Q: What surface does this nanobody cover on its target, a methylated-DNA-[protein]-cysteine S-methyltransferase DNA binding domain-containing protein from Actinomycetes?

Target: MTSLEQPPDSAPGRDPAGFGGLVAAVVRAIPAGRVLSYGDIAELLERGGPRQVAAVMAAGAPGTAGWPWWRVVRADGSLPERLRPAALAEYRAEGTPLRAAADRPDMRRARWTPDAGELGELDRLHAALSVRRDPMDA

Starting nanobody: QVQLQESGGGLVQAGGSLRLSCAASAADFYSLRLGWYRQAPGKERAAAAAANSFGRTKAADSVKGRFTISRDNAKNTVYLQMNSLKPEDTAVYYCAASDQYGRDPDYWGQGTQVTVSS

Computed backbone of the complex, before any changes:
Amino acid sequence: MTSLEQPPDSAPGRDPAGFGGLVAAVVRAIPAGRVLSYGDIAELLERGGPRQVAAVMAAGAPGTAGWPWWRVVRADGSLPERLRPAALAEYRAEGTPLRAAADRPDMRRARWTPDAGELGELDRLHAALSVRRDPMDA
Amino acid sequence: QVQLQESGGGLVQAGGSLRLSCAASAADFYSLRLGWYRQAPGKERAAAAAANSFGRTKAADSVKGRFTISRDNAKNTVYLQMNSLKPEDTAVYYCAASDQYGRDPDYWGQGTQVTVSS
């Protein structure tokens, strides 16, 4: 081990629908009143980077009806201006901690930190997309 | 701006255990990637264990199963539990942090000496 963590893969595997589905599954797992940044999702998945996650968010996830898009934000807690009024309504409804200016989540208080069980679920999702399985394990 | 201070080093007999602590002064400790590095006499500094900002952990092969990194975000503290210590574990142990995913550490403590005697 030569660094604190492995660099992210340059590509998020060879199945873009699989990566998008994994991002969507993480997004749906974010509790009401909590948020993650694009980079946070990439770090949880240990795959891709913030730009690839943002692309999934912009394109919409598979099975997007009712998904909580407002719970995924930039690193500073912001969203594109046109989405802000709708997102603020959702944050108020969910009790998401907001900055004093009430314009976006207070990331220090609102960032989701999964517990051990929740991390276990995310690990199962990560393993499902892994292409690093030994072929002899079939 | 991140400041790190290690404690808990000392002299211990082979087979013993020791717990290192690293107190962080950081506005956003929850978002840091944290690690323990060590430098034995005459050797280059090498990673021993790491924890990302969500608590996922890795350990170097040489310490796997013996060293466990953990973090307590409420106390702004990262720990290294060292069990089954060997004389080869003798080193200065450094706490380190990165504020960006996938990056080498930018912030370092002053180090704490761990000496394992036969």

A: It covers an acidic helical stretch carrying D40, E43 and L44, the nearby arginines R108 and R111, and part of the N-terminus. Numbering is sequential along each chain, not by an antibody scheme. All structures and binding effects here are computed, not measured.

Q: The first candidate mutates the nanobody's CDR2 with S53T. How does it fare?

A: It ranks worse than the starting design, which remains the baseline. Threonine keeps serine's hydrogen bonds to target E43 and R111, but the pose shifts and binder R33 stops packing against E43. The extra methyl may crowd the site.

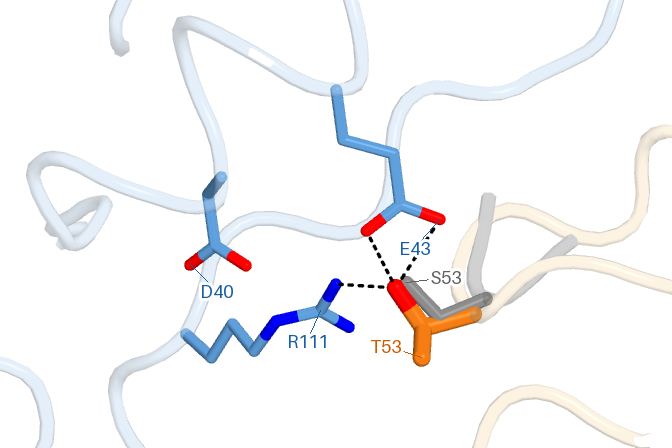
S53T beside target D40, E43 and R111, with the old side chain gray, the new one orange and target residues blue. Dashes in these pictures mark polar contacts in a single prediction; only those that persist from model to model count as bonds in the text.

Q: What about D28S in CDR1?

A: It is predicted to be neutral and is not kept. The salt bridge to target R108 disappears with nothing in its place, so that pairing seems to contribute little.

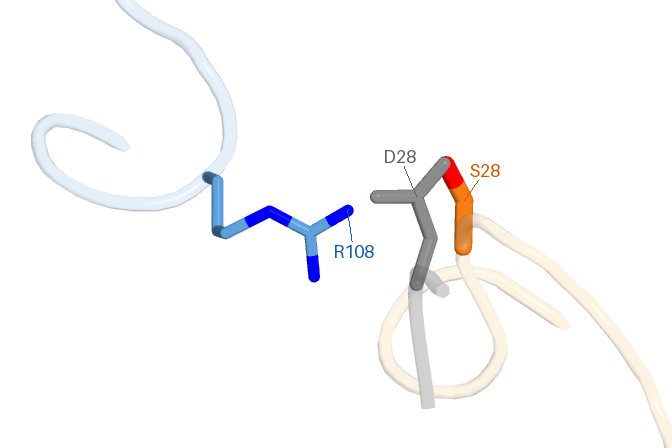
D28S with target R108.

Q: And S31R, in the same loop?

A: This candidate ranks better and becomes the baseline. Serine has no stable contact, while the longer arginine just reaches target A75. So light a touch does not fully explain the gain.

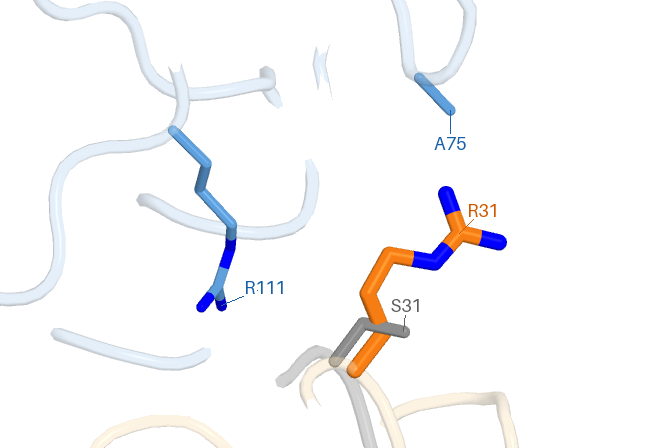
S31R with target A75 and R111.

Q: What happens with D28T in CDR1 plus F54Y in CDR2?

A: The modelled interface deteriorates sharply, and both are dropped. F54 nestles among target L36, D40, E43, L44, R111 and P114. Tyrosine hydrogen-bonds to R111 and reaches T113 but loses L36 and D40, while binder A50 leaves target L4. T28 gives up the R108 salt bridge. Since D28S tolerates that loss, the tyrosine hydroxyl is the likelier problem, though it is not tested alone.

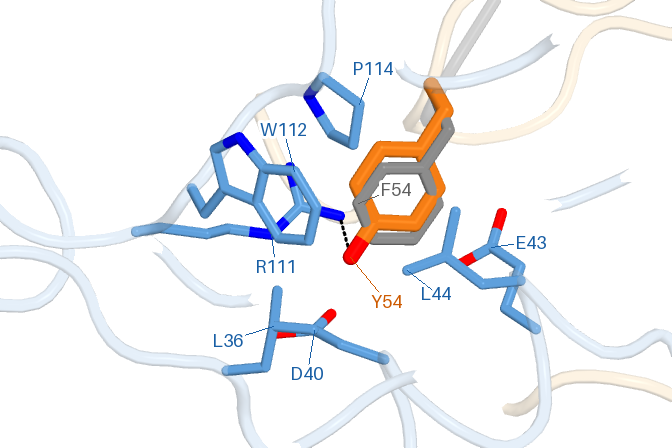
F54Y among target residues including L36, D40, L44 and R111.

Q: How about R33K in CDR1 with Y101P in CDR3?

A: The pair is strongly disfavored by the calculation. Lysine still touches target E43 but loses arginine's salt bridge to it and the contact with E5. Proline gives up tyrosine's packing on E43 and E46. The pose moves, detaching binder A47, A50 and K58 from target L4. Either mutation could be responsible.

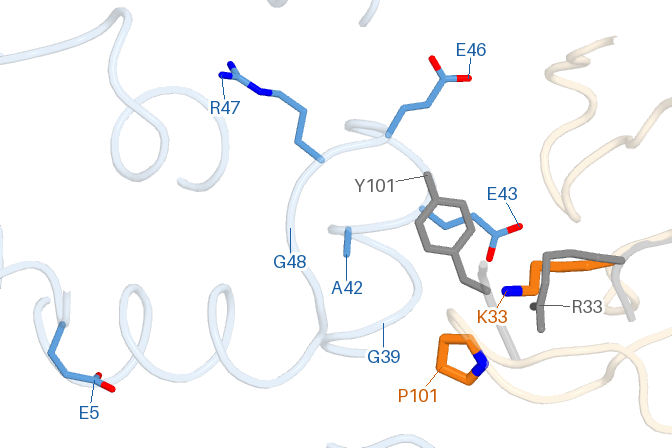
Y101P and R33K near target E5, E43 and E46.

Q: What does R56A do in CDR2?

A: It is predicted to be deleterious. Alanine cannot replace the salt bridge to target D123, and the nanobody shifts, again losing its L4 contacts. The long arginine may help hold the orientation.

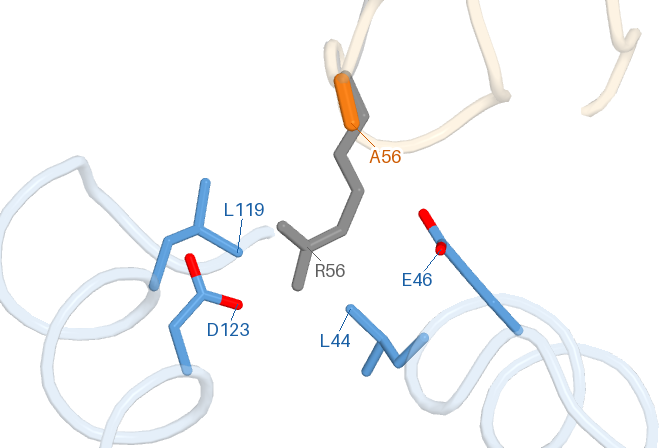
R56A with target L44, E46, L119 and D123.

Q: And N52D, also in CDR2?

A: The modelled interface improves, so it joins S31R in the baseline. Both residues pack against target E43, and aspartate adds a like charge that would normally repel. However, hydrogen bonds appear elsewhere: binder R31 to the A75 backbone, the S53 backbone to R111, and R56 to the E43 backbone. The aspartate may help by organizing its neighbors.

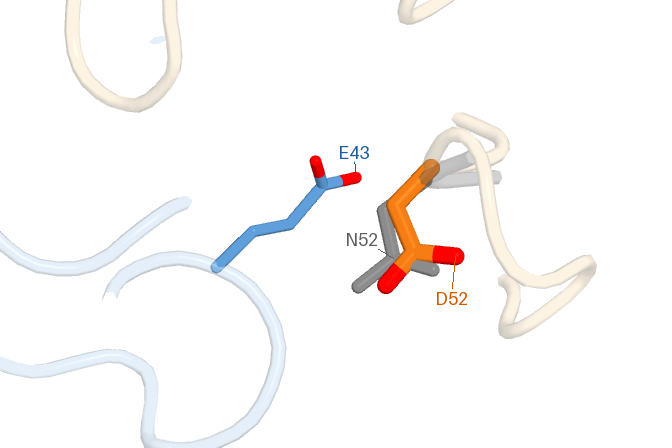
N52D beside target E43.

Q: How does F54L compare?

A: It is far less likely to bind, by the model. No reliable pose emerges, so leucine's contacts cannot be described. Hydrophobicity alone seems insufficient: the site between target L36, L44 and P114 probably needs phenylalanine's broad, flat ring.

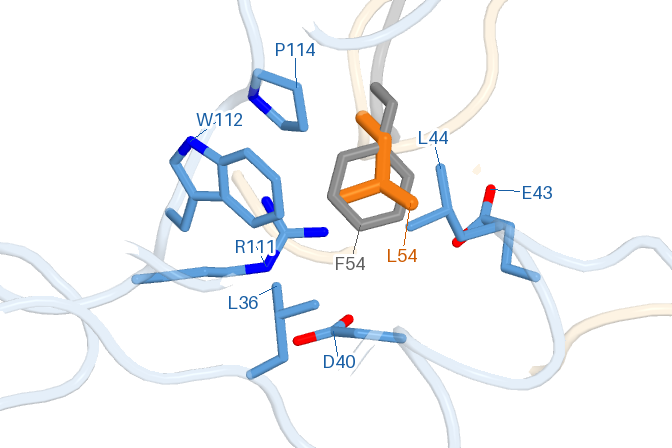
F54L with target residues including L36, L44, R111 and P114.

Q: What about Y30W in CDR1 together with D99R in CDR3?

A: The combination is predicted to be beneficial, and both mutations enter the baseline. Tryptophan keeps tyrosine's packing on target R108 and R111 and extends it to M107, as suits a larger ring. Position 99 has no lasting contact before or after, although a positive charge could complement the acidic surface. Their contributions cannot be separated.

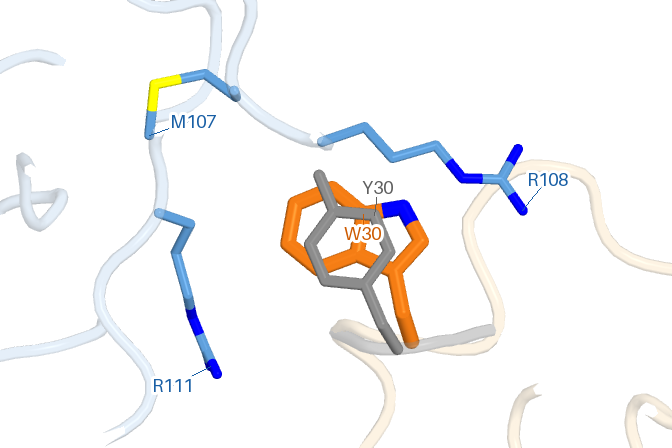
Y30W against target M107, R108 and R111.

Q: Does D52Y in CDR2 change things?

A: It ranks worse. Tyrosine removes the like charge beside target E43 and hydrogen-bonds to D134 and D137 in the target's tail. But the pose shifts, binder R33 trades its E43 salt bridge for one with D134, and S53 loses its backbone bond to R111. The tail contacts apparently do not repay these losses.

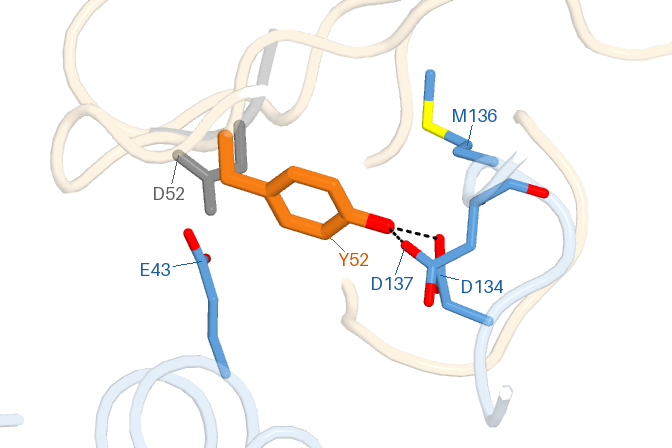
D52Y with target E43, D134, M136 and D137.

Q: And R31L in CDR1?

A: The calculation disfavors it. Leucine rests against target R111 but loses arginine's packing and hydrogen bond at A75. As with the original serine, it probably lacks the reach to bond with that backbone.

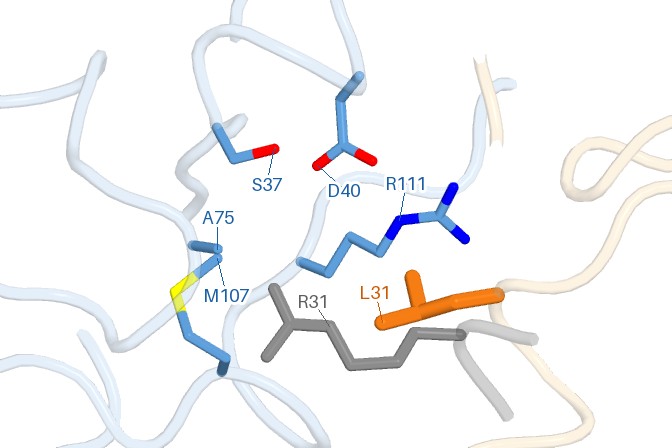
R31L near target A75 and R111.

Q: What comes of S53D in CDR2?

A: It ranks far worse. Aspartate keeps the backbone hydrogen bonds and forms a salt bridge with target R111, but it replaces serine's hydroxyl with a negative charge near D40 and E43, and the pose changes. Repulsion plausibly outweighs the new pairing.

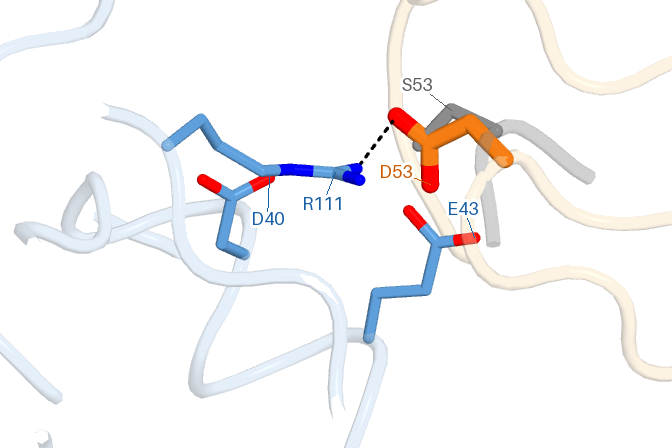
S53D among target D40, E43 and R111.

Q: How do A50I and R56T fare together in CDR2?

A: They are predicted to be strongly deleterious. Position 50 swaps a light contact with target L4 for packing on M136. In this baseline, R56 hydrogen-bonds to the E43 and L44 backbone and lies against L44 and L119, whereas threonine only grazes E46 and L119. That loss fits the R56A result, but isoleucine may share the blame.

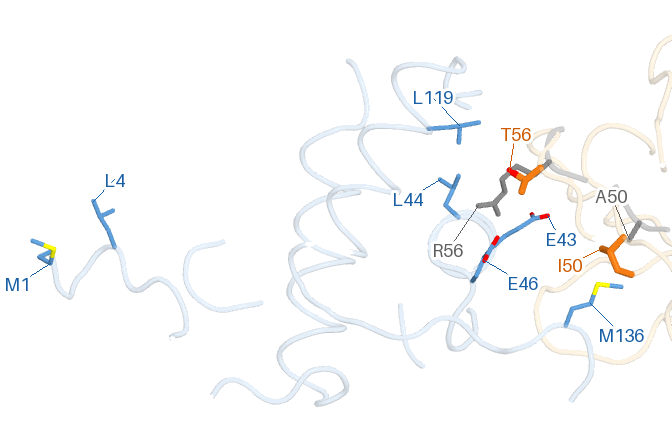
R56T and A50I near target L4, L44, L119 and M136.

Q: What about Y101N in CDR3?

A: The candidate is less likely to bind, by the model. Tyrosine now packs against target E5, Q6, E43 and E46 and hydrogen-bonds to the E46 backbone. The smaller asparagine merely brushes G39, A42, E43 and G48, and a new salt bridge from binder R56 to E46 does not appear to compensate.

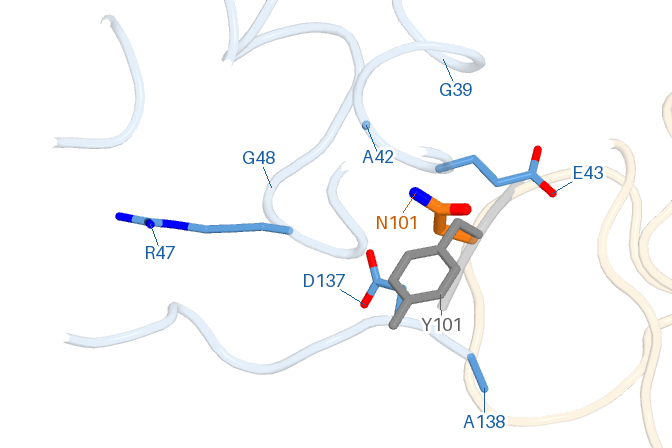
Y101N near target G39, A42, E43 and G48.

Q: And R56V in CDR2?

A: The modelled interface deteriorates. Valine keeps the contact with target L119 but loses L44 and both backbone hydrogen bonds, and the pose shifts. Nonpolar packing seems to supply only part of what arginine offers.

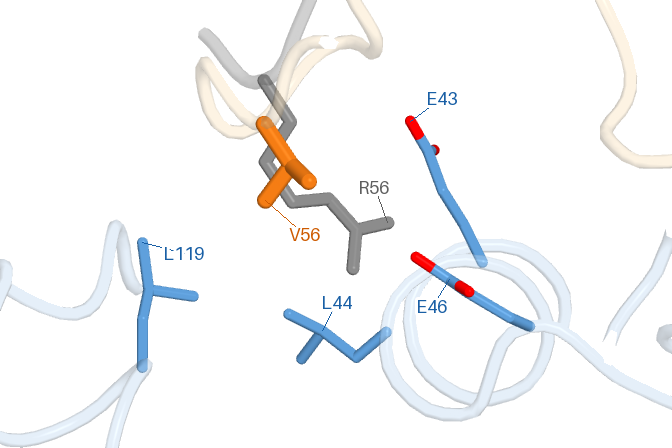
R56V with target E43, L44, E46 and L119.

Q: How does Y101K do in CDR3?

A: It ranks worse. Lysine lies against target A42, E46 and R47 and forms a salt bridge with D134, but loses E5, Q6, E43 and the E46 backbone bond. Even on this acidic surface, charge appears a poor substitute for the ring.

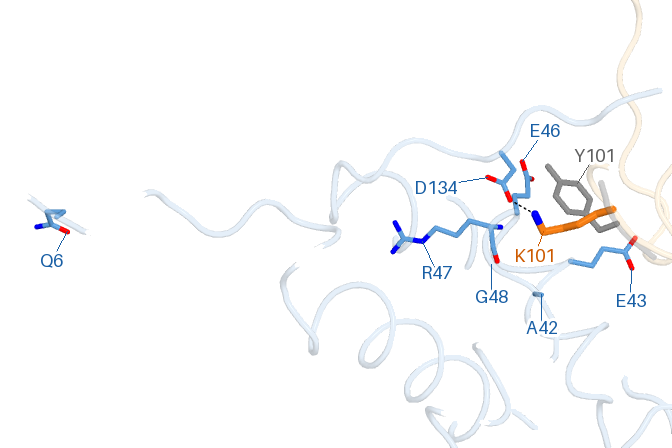
Y101K near target A42, E46, R47 and D134.

Q: Which design is best overall?

A: The one carrying Y30W, S31R, N52D and D99R. It ranks far better than the start, and its interface is predicted with confidence.

Final nanobody: QVQLQESGGGLVQAGGSLRLSCAASAADFWRLRLGWYRQAPGKERAAAAAADSFGRTKAADSVKGRFTISRDNAKNTVYLQMNSLKPEDTAVYYCAASRQYGRDPDYWGQGTQVTVSS

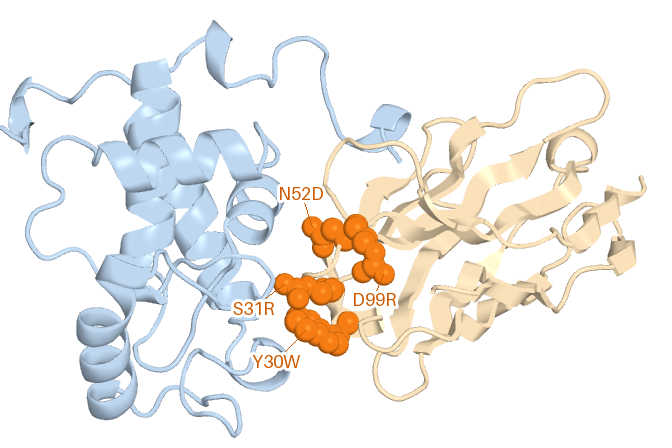
The final complex, with the target pale blue, the binder pale orange and the mutated side chains as orange spheres.

Q: So what does this target want from a binder?

A: The predictions favor a CDR2 built around target E43, L44 and R111: phenylalanine at binder position 54, a small neutral hydroxyl at 53, aspartate at 52, and arginine at 56 to reach the target backbone. Around that core, they favor arginine at 31 reaching A75 and tyrosine at 101 spanning E5 to E46. The best design also has R33 paired with E43, W30 against M107, R108 and R111, and R99, though none is tested alone. The salt bridge from position 28 looks dispensable.

The predictions disfavor replacing F54, shortening R31 or R56, removing the ring at 101, adding bulk at 52 or 53, and putting negative charge at 53. New contacts with the target's C-terminal tail appear only in candidates that rank worse, so they seem a poor trade for the hold around E43.